Side-chain swaps in a nanobody against antibiotic biosynthesis monooxygenase

The target is antibiotic biosynthesis monooxygenase from an Alphaproteobacteria bacterium: MGGEPMLIVTGEIEIDPAAAEALRAAALPMMEATAREPGCRFYRFYQDVGRPGVFRVYEEWESQADLDAHMTTPHMAEWRRALGEIGVRRRQVRILSGATVREL

The starting nanobody, numbered sequentially along its chain: EVQLQESGGGLVQAGGSLRLSCAASGSISRINLSGWYRQAPGKQREVVAVILNSGVAGYVDSVKGRFTISRDNAKNTVYLQMNSLKPEDTAVYYCNVADVYDGYRGEWGKGTLVTVSS

Folding the sequences together gives this model.
Amino acid sequence: MGGEPMLIVTGEIEIDPAAAEALRAAALPMMEATAREPGCRFYRFYQDVGRPGVFRVYEEWESQADLDAHMTTPHMAEWRRALGEIGVRRRQVRILSGATVREL
Amino acid sequence: EVQLQESGGGLVQAGGSLRLSCAASGSISRINLSGWYRQAPGKQREVVAVILNSGVAGYVDSVKGRFTISRDNAKNTVYLQMNSLKPEDTAVYYCNVADVYDGYRGEWGKGTLVTVSS
């Protein structure tokens, strides 16, 4: 029975709503660069419709090795720098594994 | 809080080598990423290399094949071996650390100056 199970990474980042444009500006190039990484199936940020300072990332990775490589990229380092400048109030990001996929 | 101490900088001729060290102390139990960064005069601080506690490492393209990041887990020390140095590598080098999932990072220090002469 073949390779590593797919991983889902998802979670919330909460900032001062006044900094939302700064977060958007940092997130756009990060999403673009991450989409080109080996093993990245999906990578997007979404703003909560009812909480303008809350953003959710949703990511799908082919393997843990691909996710580990992602954590060491220059665009992730730039993302961490940008978040430090913006100021993150709360962050909770989780890895989910063992899921099966079926269409509705 | 994480305290970071960089060392190993100096003046070296192009083609030479230097080894930088960064000792981390304090609240280090949640650290799983270490990195080296650099800032040349008039430029923004940029990533050079990062390493996970597992040993997985990443590099900016301009240093691939010349620089090696490594970590001594027993000493909580991260190293940057810099070979085949070029004048464009001249910068103040800084280290920092993080928990990749919580985004924790230590305080930026004064760094260690590397000057590469032609």

All structures and binding changes here are computed rather than measured, and reflect how a predictive model rates each variant's interface.

The first variant combines G58L and Y59K in the binder's CDR2 loop, and predicted binding is sharply reduced. Originally, G58 just grazes target T72 and Y59 grazes target P74. The variant has no reliable pose, so its contacts cannot be read. Leucine adds bulk where there was no side chain, and lysine replaces a ring with a charge; either could be responsible. The starting design remains the running best.

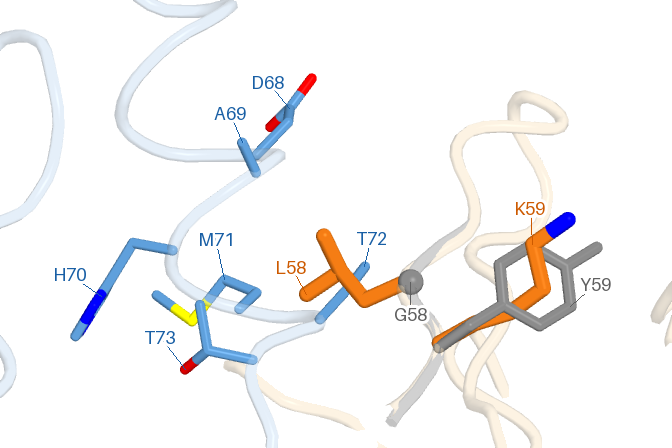
G58L and Y59K laid onto the earlier pose near target D68 to T73, with old side chains in gray, new ones in orange and target residues in blue. In every panel, a dashed line is a polar contact in that particular model; only those that persist from model to model count as bonds in the text.

D102N, in CDR3, is predicted to impair binding severely. Binder D102 makes a backbone hydrogen bond to target R91, whereas the asparagine variant cannot be placed with confidence. The two side chains are nearly the same shape, so the lost negative charge is a suspect, particularly near an arginine. That is only an inference, since the starting model shows no salt bridge here.

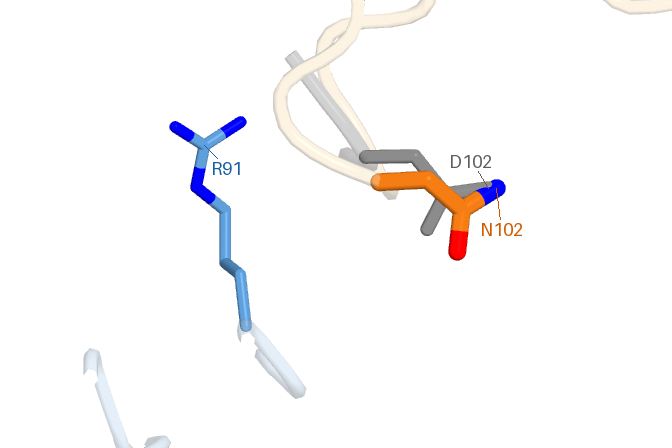
D102N laid onto the earlier pose, beside target R91.

Swapping in phenylalanine with L52F has a large negative predicted effect. The binder's L52, in CDR2, rests against D68 and T72 on a target helix, and with F52 no dependable pose emerges. Both side chains are hydrophobic, which suggests that shape matters: a broad, rigid ring may not sit where the branched leucine does.

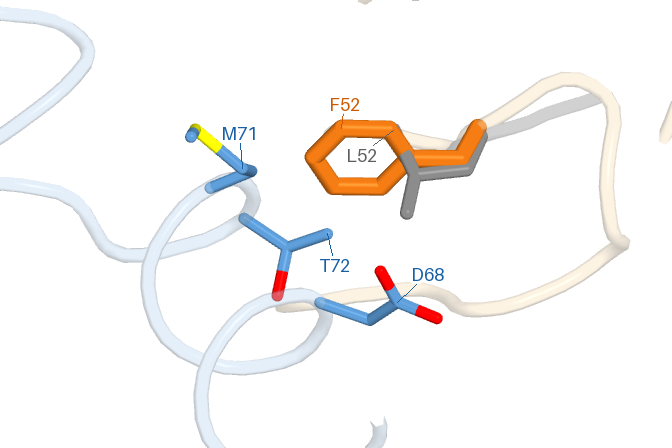
L52F laid onto the earlier pose, with target D68, M71 and T72.

Pairing L33N in CDR1 with G58K in CDR2 is expected to hurt binding badly. Binder L33 lightly brushes target M71 and R80, and G58 brushes T72; after the swaps, the binder's placement is uncertain. Asparagine takes away nonpolar surface, while lysine puts a long side chain close to the target. Both failed changes at position 58 so far replace glycine, but neither is tested alone.

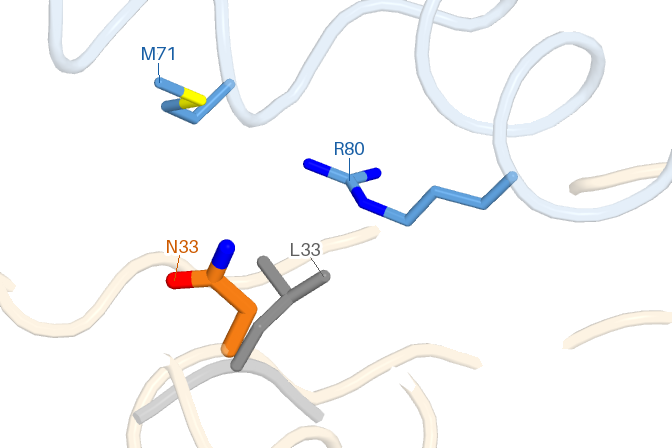
L33N laid onto the earlier pose, with target M71 and R80.

With A57T, predicted binding falls steeply. The CDR2 alanine makes only glancing contact with target T72, yet the threonine variant yields no trustworthy complex. So faint a contact does not explain the loss. Threonine branches right next to the backbone and might disturb the way this loop lies.

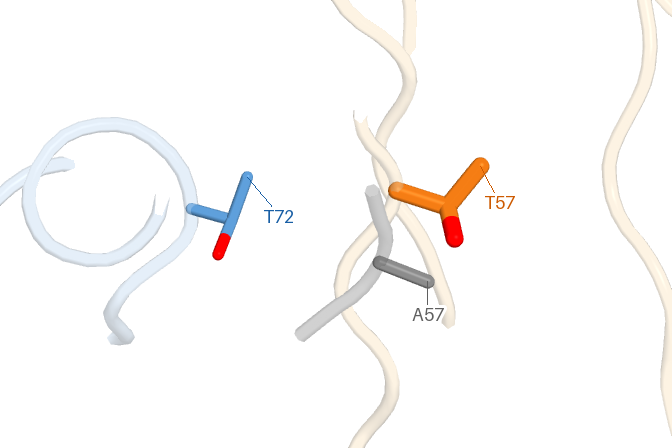
A57T beside target T72.

The next variant carries L52K and A57S, and its predicted binding is greatly reduced. Binder L52 had leaned on target D68 and T72, with A57 at the edge of T72. A lysine might seem a natural partner for D68, but no credible pose forms to support such a salt bridge. Losing the leucine's fit is a plausible cause, though the serine may contribute.

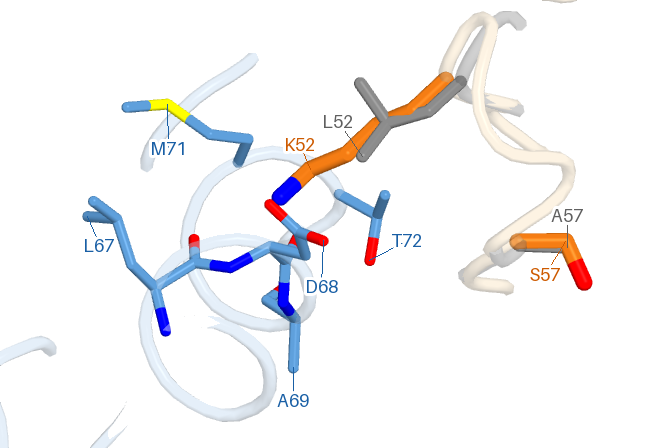
L52K and A57S laid onto the earlier pose, with target L67, D68, A69, M71 and T72.

D102Q is predicted to impair binding heavily. The pose in which binder D102 makes its backbone hydrogen bond to target R91 gives way to an uncertain one. Glutamine and asparagine differ in length, but both are neutral and both fare poorly. This suggests that the aspartate's charge matters in the starting design, whether for approaching the target or for shaping CDR3.

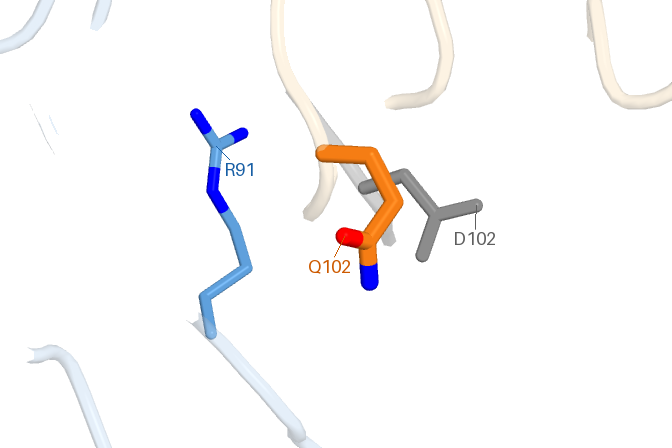
D102Q beside target R91.

For L52Y together with V56I, the predicted effect is strongly negative. Both original CDR2 residues lie against target D68, and L52 also meets T72. Both replacements are larger, and the model finds no convincing arrangement for them. The tyrosine result resembles that for phenylalanine, consistent with a site shaped for leucine, so little can be concluded about isoleucine at 56.

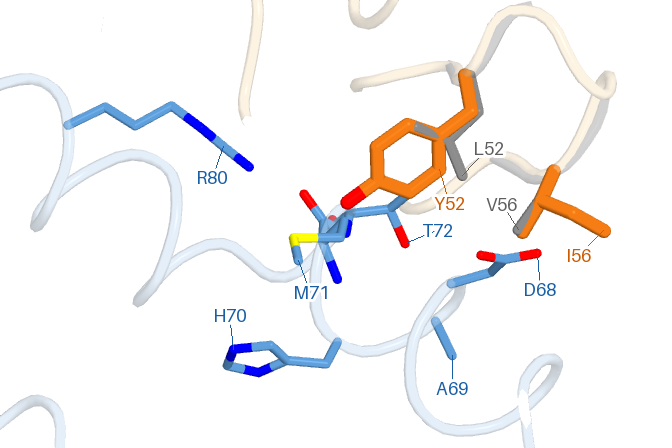
L52Y and V56I laid onto the earlier pose, with target D68 to T72 and R80.

V50S, also in CDR2, is predicted to improve binding greatly. Valine sits against target T72 and so does serine, so the change of contact alone does not account for the gain. Serine is smaller and carries a hydroxyl, which may suit the partly polar threonine and let the binder settle closer to the helix. This variant becomes the running best, and the following swaps are made with S50 in place.

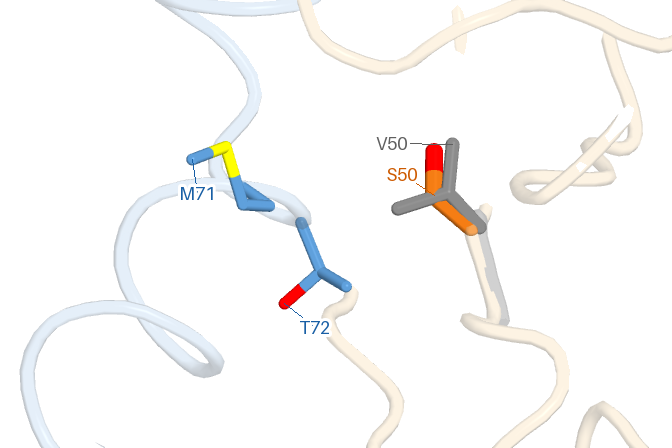
V50S with target M71 and T72.

Introducing L33Q reduces predicted binding by a wide margin. In the running best, binder L33 is pressed against target R80; with glutamine, the complex is no longer confidently modelled. Arginine has a hydrocarbon stem beneath its charged tip, and leucine may offer that stem a better surface than a polar amide does. The earlier variant containing L33N fits this reading too.

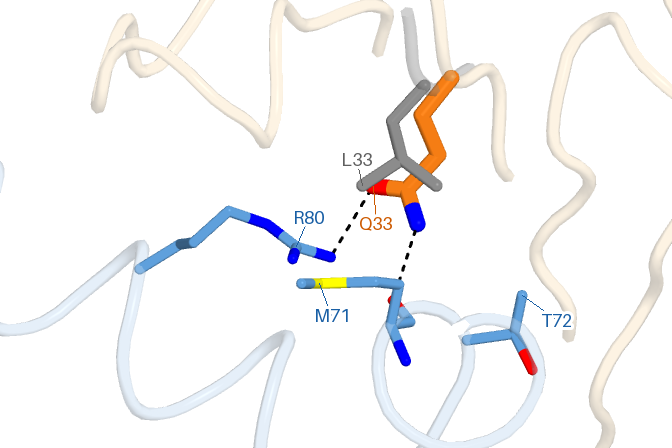
L33Q with target M71, T72 and R80.

S50V combined with A57P is expected to hurt binding considerably. The restored binder valine contacts target T72, as serine did, and P57 gains a backbone hydrogen bond to T72 where alanine hardly reached it. A new hydrogen bond evidently does not guarantee a better prediction. Undoing the favorable serine swap could explain the drop by itself, leaving proline's own effect unknown.

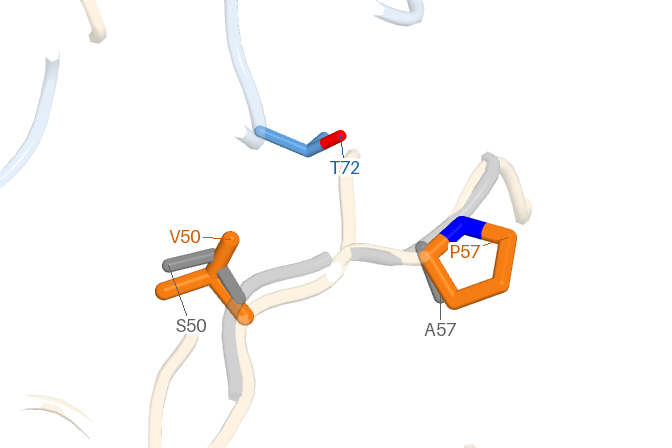
S50V and A57P beside target T72.

Predicted binding is reduced by Y101N, plainly though not drastically. In the running best, this CDR3 tyrosine lies against target V9, M71 and V93 and makes a backbone hydrogen bond to R91. Asparagine only skims R91 and V93. The likely lesson is that this hydrophobic patch rewards a large side chain able to span it.

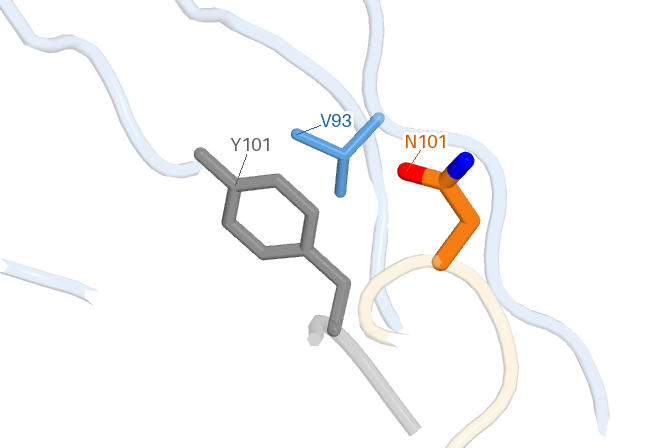
Y101N near target V93, with the old binder laid onto the new pose.

S54Y in CDR2 and Y101I in CDR3 together have a large negative predicted effect. Binder S54 had no lasting target contact, and Y54 now rests on target D68 and hydrogen-bonds to it. Meanwhile I101 contacts R91 and V93 but loses the tyrosine's reach to V9 and M71, along with the backbone bond to R91. Those losses may outweigh the gain, as hydrophobicity without reach would suggest, but the two swaps cannot be separated.

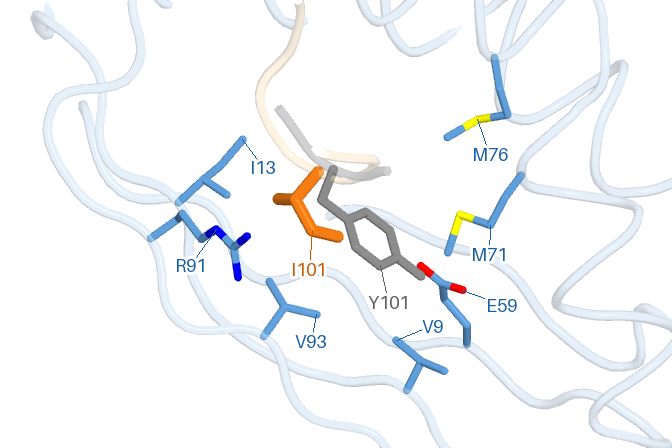
Y101I with target V9, I13, E59, M71, M76, R91 and V93.

V100A leaves predicted binding essentially unchanged. Like valine, alanine at this CDR3 position touches target M71 and makes a backbone hydrogen bond to R80. Elsewhere, binder Y37 picks up target A77, Y101 picks up L67 and Y104 picks up V88, to no net benefit. Valine's extra methyl groups appear dispensable, but the running best keeps V100.

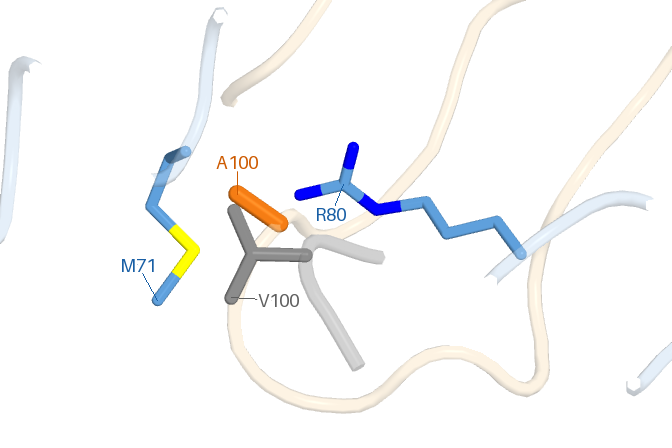
V100A with target M71 and R80.

With L33W, predicted binding is about the same. Binder W33 keeps the leucine's contact with target R80 and adds a hydrogen bond to the M71 backbone. Binder Y37 gains a hydrogen bond to the backbone of A77, and S50 trades its packing against T72 for a hydrogen bond to that residue's backbone. Unlike glutamine, tryptophan supplies a donor while keeping a broad nonpolar face, which may be why it is tolerated. The swap is not kept.

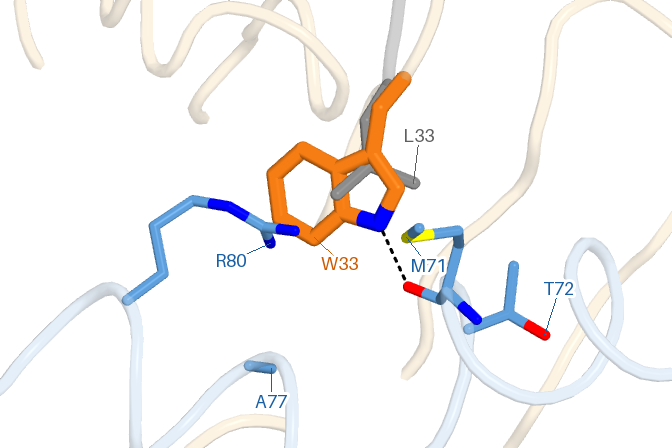
L33W with target M71, T72, A77 and R80.

G58L, now on its own, is predicted to impair binding severely. In the running best, binder G58 makes a backbone hydrogen bond to target T72, and the leucine variant has no dependable pose. This time the loss belongs to position 58. Glycine probably permits a close approach or a backbone shape that a sizeable side chain prevents, which would also fit the earlier pairs containing G58L and G58K.

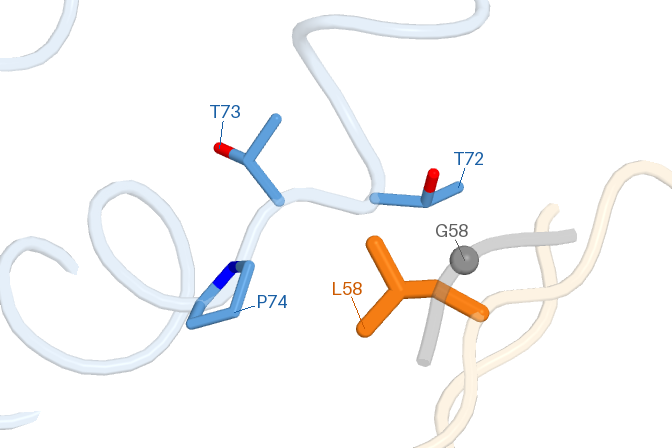
G58L with target T72, T73 and P74.

Combining L33W with D99G in CDR3 plainly improves predicted binding. Where leucine met target R80, binder W33 lies against both A77 and R80 and hydrogen-bonds to the M71 backbone. Binder Y37 now rests on A77 and bonds to its backbone, while S50 again exchanges packing for a hydrogen bond to the T72 backbone. Neither D99 nor G99 holds a steady target contact. Since L33W alone made no clear difference, D99G seems to tip the balance, perhaps by loosening CDR3 or removing an awkward charge; whether it helps without tryptophan is untested. Both swaps enter the running best.

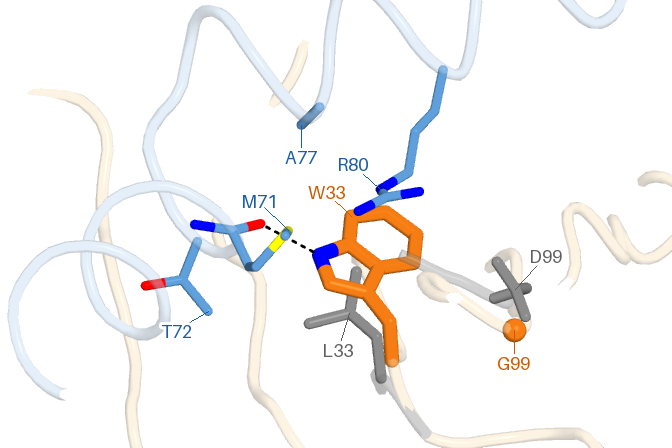
L33W and D99G with target M71, T72, A77 and R80.

The best design overall carries L33W, V50S and D99G, with a confidently modelled interface and predicted binding much improved over the start: EVQLQESGGGLVQAGGSLRLSCAASGSISRINWSGWYRQAPGKQREVVASILNSGVAGYVDSVKGRFTISRDNAKNTVYLQMNSLKPEDTAVYYCNVAGVYDGYRGEWGKGTLVTVSS

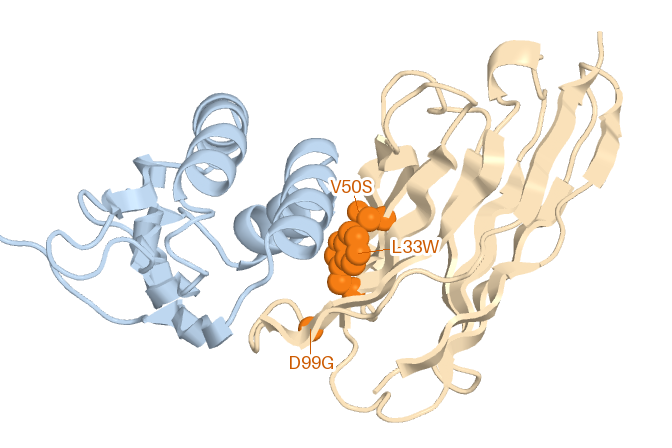
The whole final complex, with the target in pale blue, the binder in pale orange and side chains that differ from the start as orange spheres.

The predictions favor a binder that fits closely against the target's helical surface from D68 to G84. Around target T72, they prefer a small polar serine at binder position 50, leucine at 52 and glycine at 58, with V56 resting on nearby D68. At position 33 they accept a substantial nonpolar side chain against R80, and tryptophan also bonds to the M71 backbone. The framework contributes too: binder V47 and V60 cover target P74, Y37 meets A77 and R81, and W108 meets R81.

In CDR3, the favored pattern is glycine at 99 alongside W33, a small hydrophobic residue at 100 against target M71, and tyrosine at 101 toward the target's strands. In the final model, binder V100 makes a backbone hydrogen bond to R91 and Y101 contacts I95, so the loop's exact partners shift between designs. Aspartate at 102 is best retained on the evidence of the starting design, although it is not among the final contacts.

The predictions argue against an aromatic ring at 52, threonine at 57, bulk at 58, polar amides at 33 and 102, and smaller replacements for Y101. They favor a close fit to this target over simply adding contacts.